# Exploring a minibinder's interface with an ArsR-type protein

The target was a bacterial HTH arsR-type domain-containing protein.

Target sequence: MSDDACELLCIDFDHAESLRTALPDEDLLARRAERLRALGEPTRLRIAHALHVGDELCVCDLAWIVGASKGLVSHHLRLLRAAGLVASRREGKLVMYRLSADGSGLLAAVRSLEAQVYPA

Starting binder sequence: SNFTREELIAIGVLALGQYEGMTPEEVMADPAKRREYLSDLEKMSYDSLYELAADYLAENYGWSPD

This is the structural model for those sequences.
Amino acid sequence: MSDDACELLCIDFDHAESLRTALPDEDLLARRAERLRALGEPTRLRIAHALHVGDELCVCDLAWIVGASKGLVSHHLRLLRAAGLVASRREGKLVMYRLSADGSGLLAAVRSLEAQVYPA
Amino acid sequence: SNFTREELIAIGVLALGQYEGMTPEEVMADPAKRREYLSDLEKMSYDSLYELAADYLAENYGWSPD
């Protein structure tokens, strides 16, 4: 077995301790991970983009726009809502969906990475 | 993790129907809806299929992956 197996710290102990102490709270990191996972699916990204541009849309609108069944869109909206990335309200007999503040912010971060790819 | 892709798709058909307010019997009696759902499901990755199926099984049967 190679002596390259890492059984000891590469950095000094006090520095390692300070880094451990600086980690965000475990519950906070779990919530961040859940939000990232919720948006990190191609159809959910398409739904989020449609809501960004269209502001408020119902399930039928989204199904048409993203090219999926209403059942599949409903599934993804449930997951986005559970992660706090979309909100819903009733308008008559329809349920309308929009990005929450958290959803808008996370999508904006994703879109800012894309802006670096296209030269003038 | 012990589901085949075909098993996940079968569960997915029922899951998508349920989101649209259909019982399993109603889904099985509607070939046009089954074709629509299969079109969605056949394009999905294994991980996305698993996510859909796990959610359905948890909601309806109390199932968990452990």
């Amino acid at each position: 077995m190679s002596d390259d197996a890492c059984e000891l710290l590469c950095i000094d102990f006090d520095h390692a301790e300070s880094l451990r102490t600086a980690l965000p709270d475990e519950d906070l990191l779990a919530r961040r991970a859940e939000r990232l996972r919720a948006l990190g699916e191609p159809t959910r990204l398409r739904i989020a983009h449609a809501l960004h541009v269209g502001d408020e849309l119902c399930v039928c609108d989204l199904a048409w726009i993203v090219g999926a069944s209403k059942g599949l869109v409903s599934h993804h909206l449930r997951l986005l809502r559970a992660a706090g990335l979309v909100a819903s309200r009733r308008e008559g007999k329809l349920v309308m969906y929009r990005l929450s503040a958290d959803g808008s912010g996370l999508l904006a971060a994703v879109r800012s990475l894309e802006a670096q790819v296209y030269p003038a | 993790s012990n589901f085949t892709r075909e098993e996940l798709i079968a569960i997915g058909v029922l899951a998508l129907g349920q989101y649209e307010g259909m019982t399993p019997e109603e889904v099985m009696a509607d070939p046009a809806k089954r074709r629509e759902y299969l079109s969605d499901l056949e394009k999905m990755s294994y991980d996305s299929l698993y996510e859909l199926a796990a959610d359905y099984l948890a909601e309806n049967y109390g199932w968990s992956p452990d």

All structures here, and every verdict on whether a swap strengthened, weakened or maintained binding, were computed rather than measured.

## 1. L16Q and E20Y

Swapping L16Q and E20Y into the binder's first helix made the design rank far worse. Originally, L16 rested against target G71 and L72, while E20 touched target K70 and hydrogen-bonded to the G71 backbone. The variant could not be placed reliably. Glycine leaves a shallow surface, which may suit neither a polar glutamine nor a bulky tyrosine.

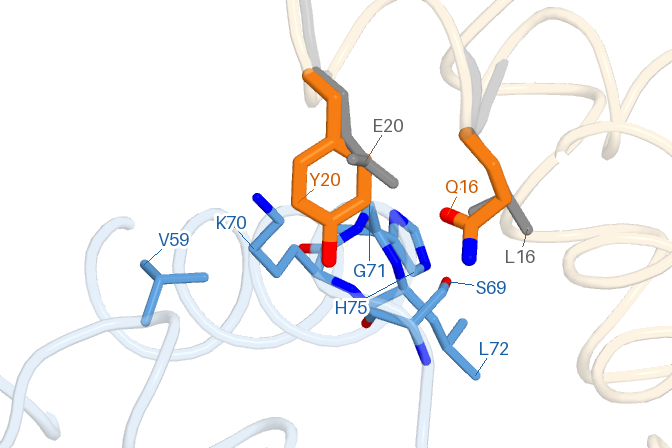
L16Q and E20Y overlaid on the parent's pose near target K70, G71 and L72, with old side chains gray, new ones orange and target residues blue. Dashes in these pictures mark polar contacts in a single prediction; the discussion ignores those that don't recur across predictions.

## 2. L16I and E20D

With L16I and E20D, predicted affinity was lower than for the parent sequence. I16 still met target G71 and L72, and D20 kept the backbone hydrogen bond, but the packing against target K70 and G71 at position 20 was gone. Aspartate's shorter reach may have mattered, as may isoleucine's different branching.

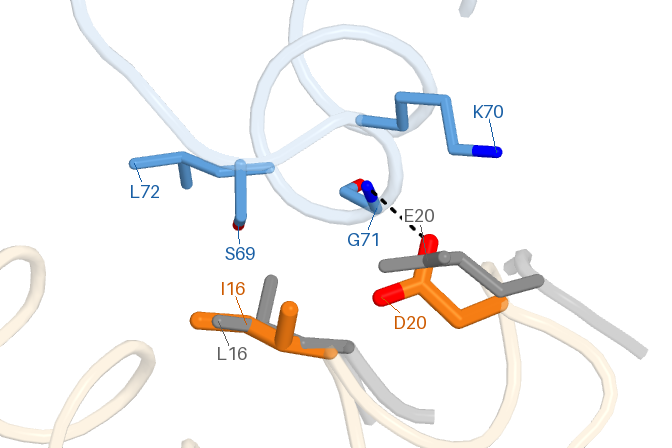
L16I and E20D beside target K70, G71 and L72.

## 3. L16F and E51Q

The calculation strongly disfavored L16F with E51Q. In the parent sequence, E51 in helix 4 formed a salt bridge with target R44 and leaned on L79. No dependable binding mode emerged for the variant. Glutamine lacks the charge for that bridge, and phenylalanine may have crowded target G71 and L72.

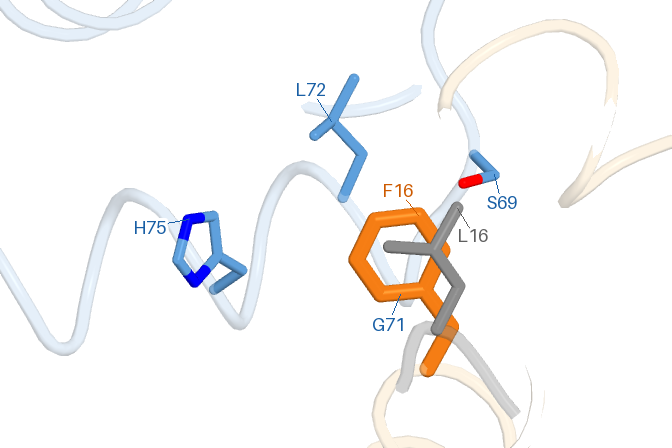
L16F near target G71, L72 and H75.

## 4. E6D and E42R

The variant carrying E6D in helix 1 and E42R in helix 3 ranked better and became the parent sequence. Neither position made steady contact with the target before or after. One swap shortened an acid and the other reversed a charge, but the contacts do not explain the gain.

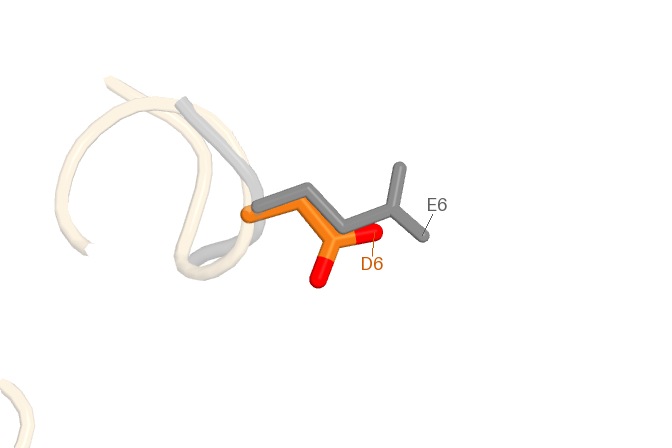
E6D, with no target residue close enough to draw.

## 5. Y19V and L52I

Y19V plus L52I was predicted to bind much more weakly. Y19 in helix 1 had spread across target G71, S74, H75 and R78, while L52 in helix 4 also met H75. The variant's placement was uncertain. Valine probably could not span the surface that the aromatic ring had covered.

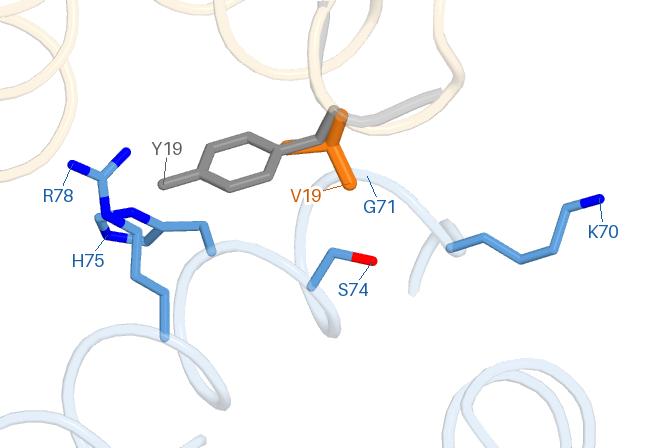
Y19V overlaid on the parent's pose, with target G71, S74, H75 and R78.

## 6. Y19H and E59W

The modelled interface deteriorated with Y19H and E59W. Binder H19 retained contact with target G71, S74 and H75 but lost R78. Binder E59 had formed a salt bridge with that same arginine, which W59 merely grazed. Both swaps thus loosened the hold on target R78, a plausible reason for the decline.

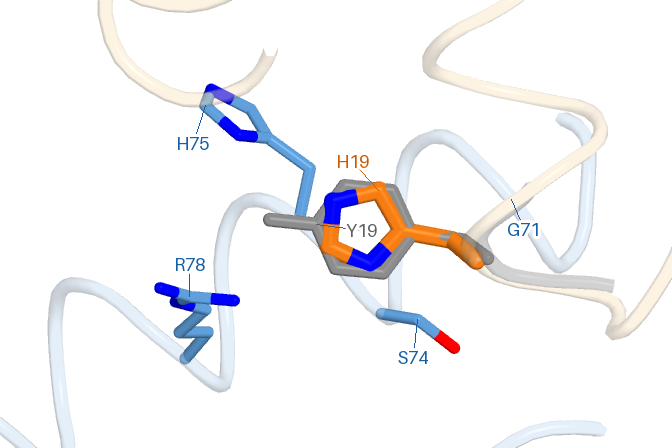
Y19H alongside target G71, S74, H75 and R78.

## 7. M44Y and E51V

Combining M44Y with E51V gave a far worse ranking and no trustworthy bound structure. Binder M44, in a loop, had lain against target L72, where a rigid ring may fit less easily than flexible methionine. E51V also removed the charge that had paired with target R44.

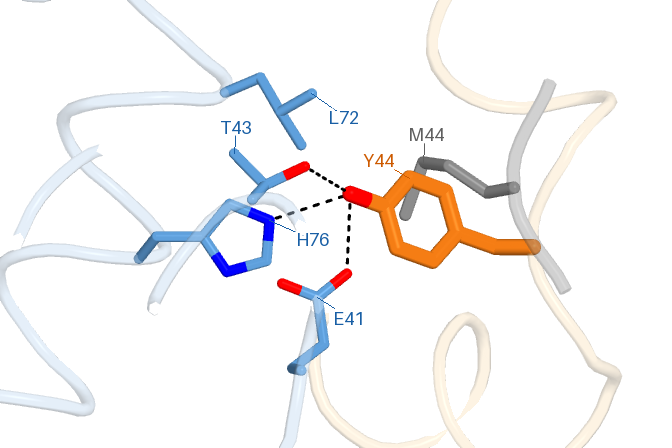
M44Y near target E41, T43, L72 and H76.

## 8. Y50F and D55P

Two helix 4 swaps, Y50F and D55P, were favored by the calculation and carried forward. Position 50 had no lasting target contact with either ring. D55 had formed a salt bridge with target R78, whereas P55 found no steady partner. Since proline also tends to disrupt helices, the gain was surprising, and the contacts leave it unexplained.

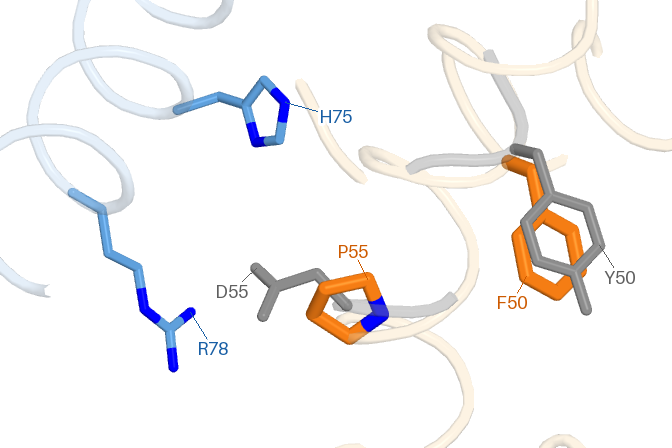
D55P and Y50F, with target H75 and R78.

## 9. E20D and E59D

Predicted affinity was much lower after E20D and E59D shortened two binder glutamates. D59 kept the salt bridge to target R78. D20 kept its hydrogen bond to the target G71 backbone but, as in variant 2, lost the packing against K70 and G71. Preserving charge was apparently not enough, although neither swap was tested alone.

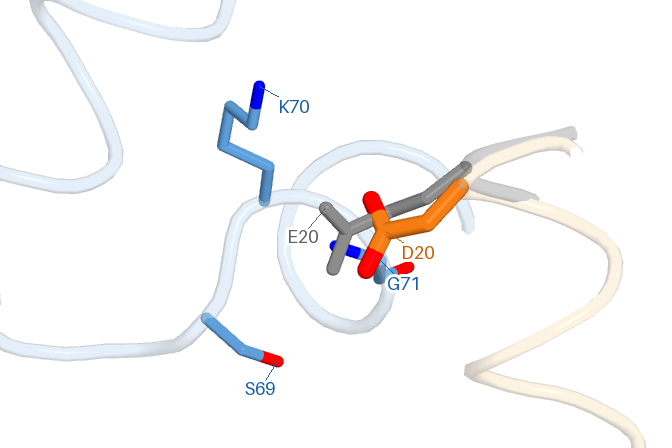
E20D next to target S69, K70 and G71.

## 10. Y19L and E36Q

The Y19L and E36Q variant ranked worse. In helix 3, Q36 touched target S69 just as E36 had. Binder L19 still reached target G71, H75 and R78 but no longer S74, suggesting that leucine covered this patch less fully than tyrosine.

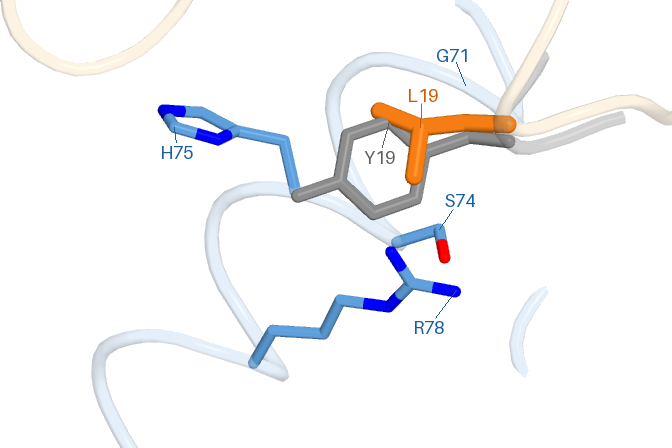
Y19L facing target G71, S74, H75 and R78.

## 11. T4S and M28E

With T4S in a loop and M28E in helix 2, the binder was predicted to bind more tightly, and both swaps entered the parent sequence. Neither the old nor the new residues consistently touched the target. Glutamate might suit a solvent-facing site better than methionine, but the contacts offer no explanation.

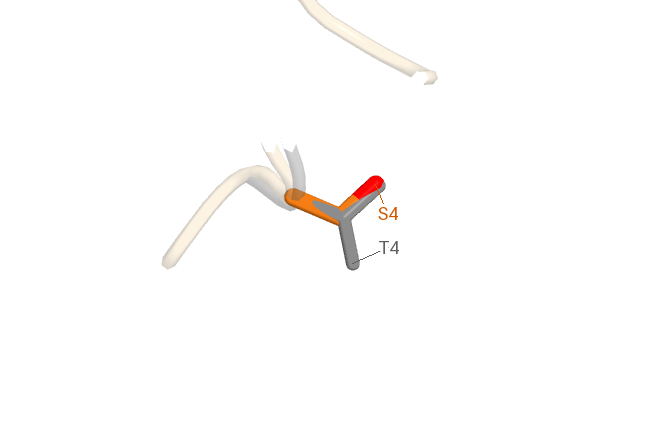
T4S, with no target residue within drawing distance.

## 12. L16A and L52Q

L16A together with L52Q was heavily disfavored by the calculation. The two binder leucines had supplied nonpolar contact with target G71, L72 and H75, and the variant had no convincing docked arrangement. Alanine may have left a gap, while glutamine put a polar amide where a hydrocarbon had been.

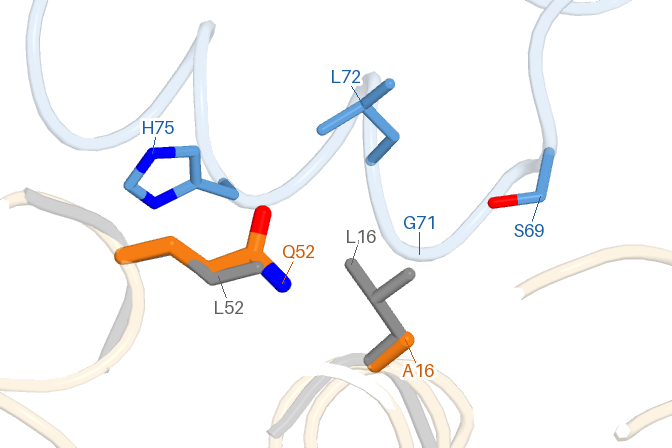
L52Q and L16A overlaid on the parent's pose near target G71, L72 and H75.

## 13. D40V and E59Y

The modelled interface deteriorated sharply with D40V and E59Y, leaving the binder's position unresolved. D40 in helix 3 had touched target L72 and hydrogen-bonded to both the backbone and side chain of S69. Valine's side chain cannot make those bonds, and tyrosine cannot replace E59's salt bridge to target R78. Either loss could have contributed.

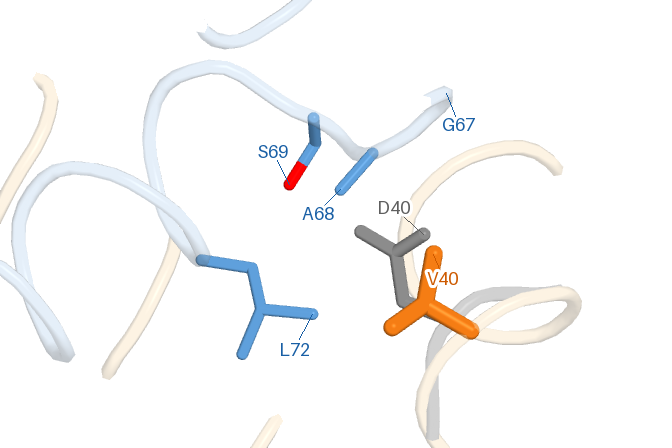
D40V overlaid on the parent's pose beside target A68, S69 and L72.

## 14. L16W and E59Y

Pairing L16W with E59Y led to far weaker predicted binding, with no reliable geometry to inspect. Tryptophan may have been too large for leucine's spot against target G71 and L72. However, the charge facing target R78 was again removed, so the ring cannot take sole blame.

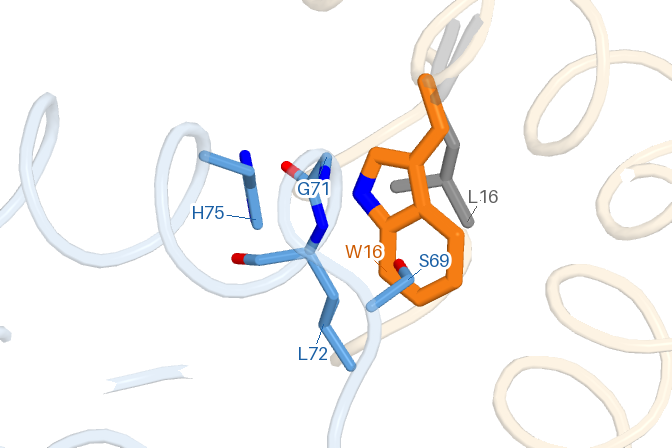
L16W overlaid on the parent's pose, with target G71, L72 and H75.

## 15. K33Y and S48D

The variant with K33Y and S48D ranked far worse and could not be positioned with confidence. K33 in helix 3 had no steady target partner. S48 in helix 4, hydrogen-bonded to target E41 in the starting design, only brushed it in the parent sequence. An aspartate there may have repelled that glutamate.

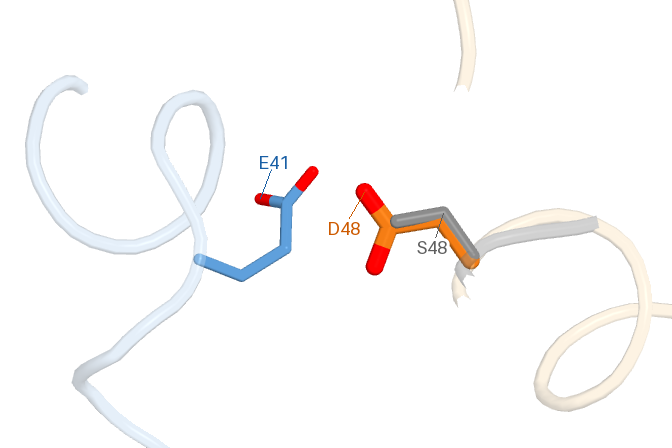
S48D overlaid on the parent's pose near target E41.

## 16. E36L and L52I

E36L and L52I lowered predicted affinity. Both positions kept their partners, target S69 and H75 respectively. Elsewhere, binder E51 gained a hydrogen bond to target H75, while binder K33 came close to target K70. Repulsion between these lysines, perhaps less well offset without binder E36, may have outweighed the new bond.

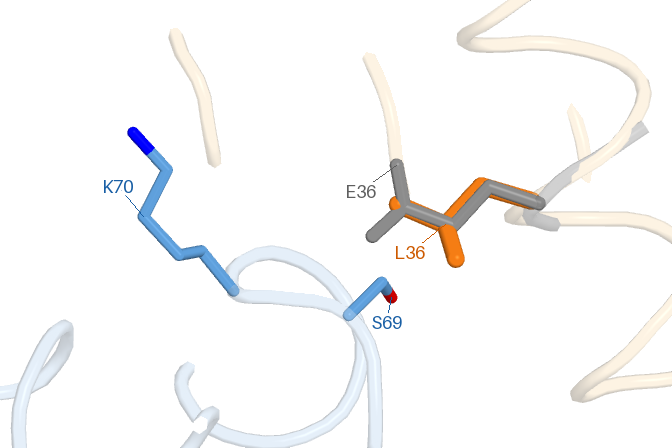
E36L beside target S69 and K70.

## 17. E20Q and D40M

The calculation disfavored E20Q with D40M by a wide margin and yielded no credible complex. Both binder acids had hydrogen-bonded to the target backbone, E20 at G71 and D40 at S69. Neutral glutamine may be a weaker partner there, and methionine is poorly equipped to replace aspartate's bonds.

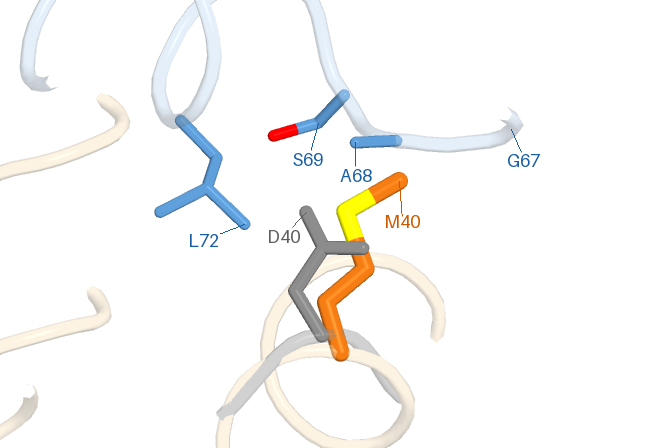
D40M overlaid on the parent's pose, with target A68, S69 and L72.

## 18. Y19M and A54R

Y19M with A54R was predicted to bind more weakly. Binder M19 preserved the contacts with target G71, S74, H75 and R78, but lost the hydrogen bond that Y19 made to R78 in this parent sequence. That loss may explain the decline, since position 54 in helix 4 had no steady target contact in either form.

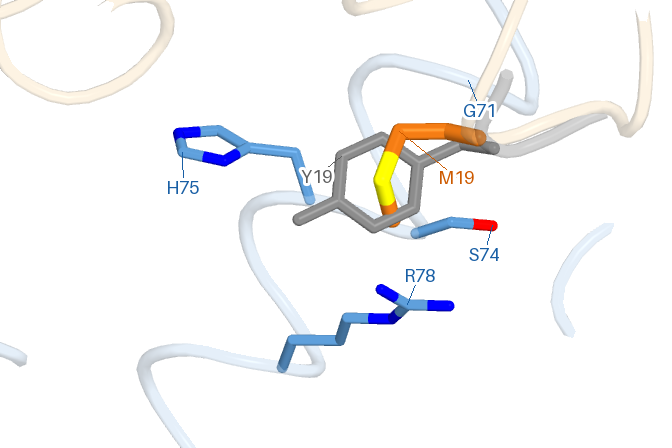
Y19M near target G71, S74, H75 and R78.

## 19. S48L and E51R

Predicted affinity fell steeply with S48L and E51R, and the bound arrangement was uncertain. Binder E51 had paired with target R44 and touched L79, so arginine probably turned attraction into repulsion. Leucine also added nonpolar bulk where binder S48 had lightly touched target E41.

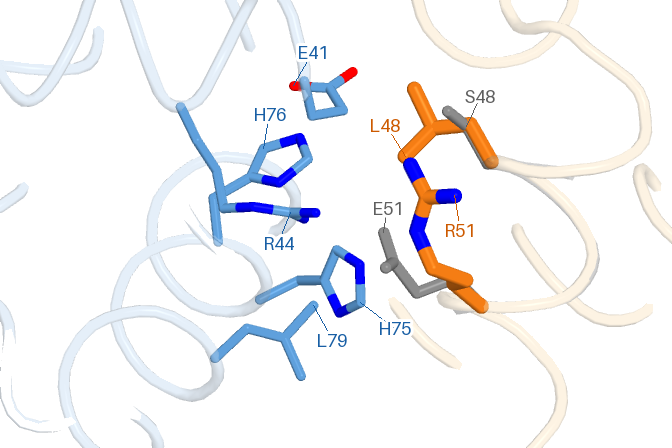
E51R and S48L overlaid on the parent's pose near target E41, R44 and L79.

## The resulting design

Variant 11 was the best overall and ranked far better than the start, carrying T4S, E6D, M28E, E42R, Y50F and D55P.

Final binder sequence: SNFSRDELIAIGVLALGQYEGMTPEEVEADPAKRREYLSDLRKMSYDSLFELAAPYLAENYGWSPD

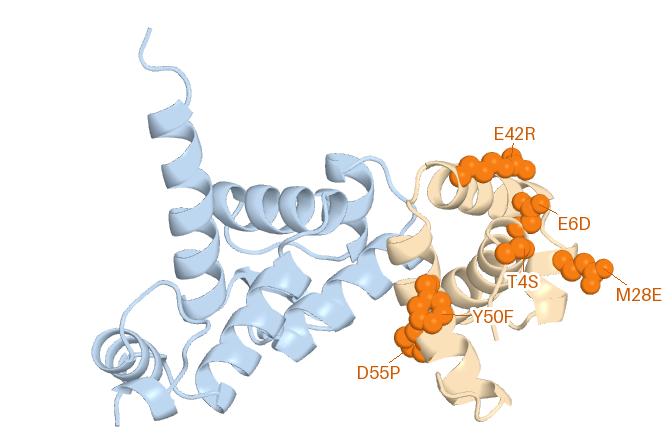
The whole final complex, with the target pale blue, the binder pale orange and side chains that differ from the start as orange spheres.

## What this target wants from a binder

The predictions favored keeping the original side chains over the target helix from K70 to L79. Binder L16 supplied a medium-sized nonpolar group against target G71 and L72, supported by flexible M44 at target L72 and by L52 at target H75. Binder Y19 combined a broad ring with a hydrogen bond to target R78. Every variant that altered one of these positions ranked worse.

Around them, the calculation favored acids of particular lengths: binder E20 for target K70 and the G71 backbone, D40 for hydrogen bonds to target S69, and E51 and E59 for salt bridges to target R44 and R78. Binder E36 and Y37 added contact with target S69. The salt bridge from binder D55 was dispensable, at least alongside Y50F.

The predictions argued against resizing binder L16, trading away the Y19 ring, shortening or neutralizing the retained acids, or placing like charges near target E41, R44 and K70. Because swaps came in pairs, these individual preferences remain inferences. All the predicted gains came with new residues that made no steady target contact, which favors preserving this interface while exploring the rest of the binder.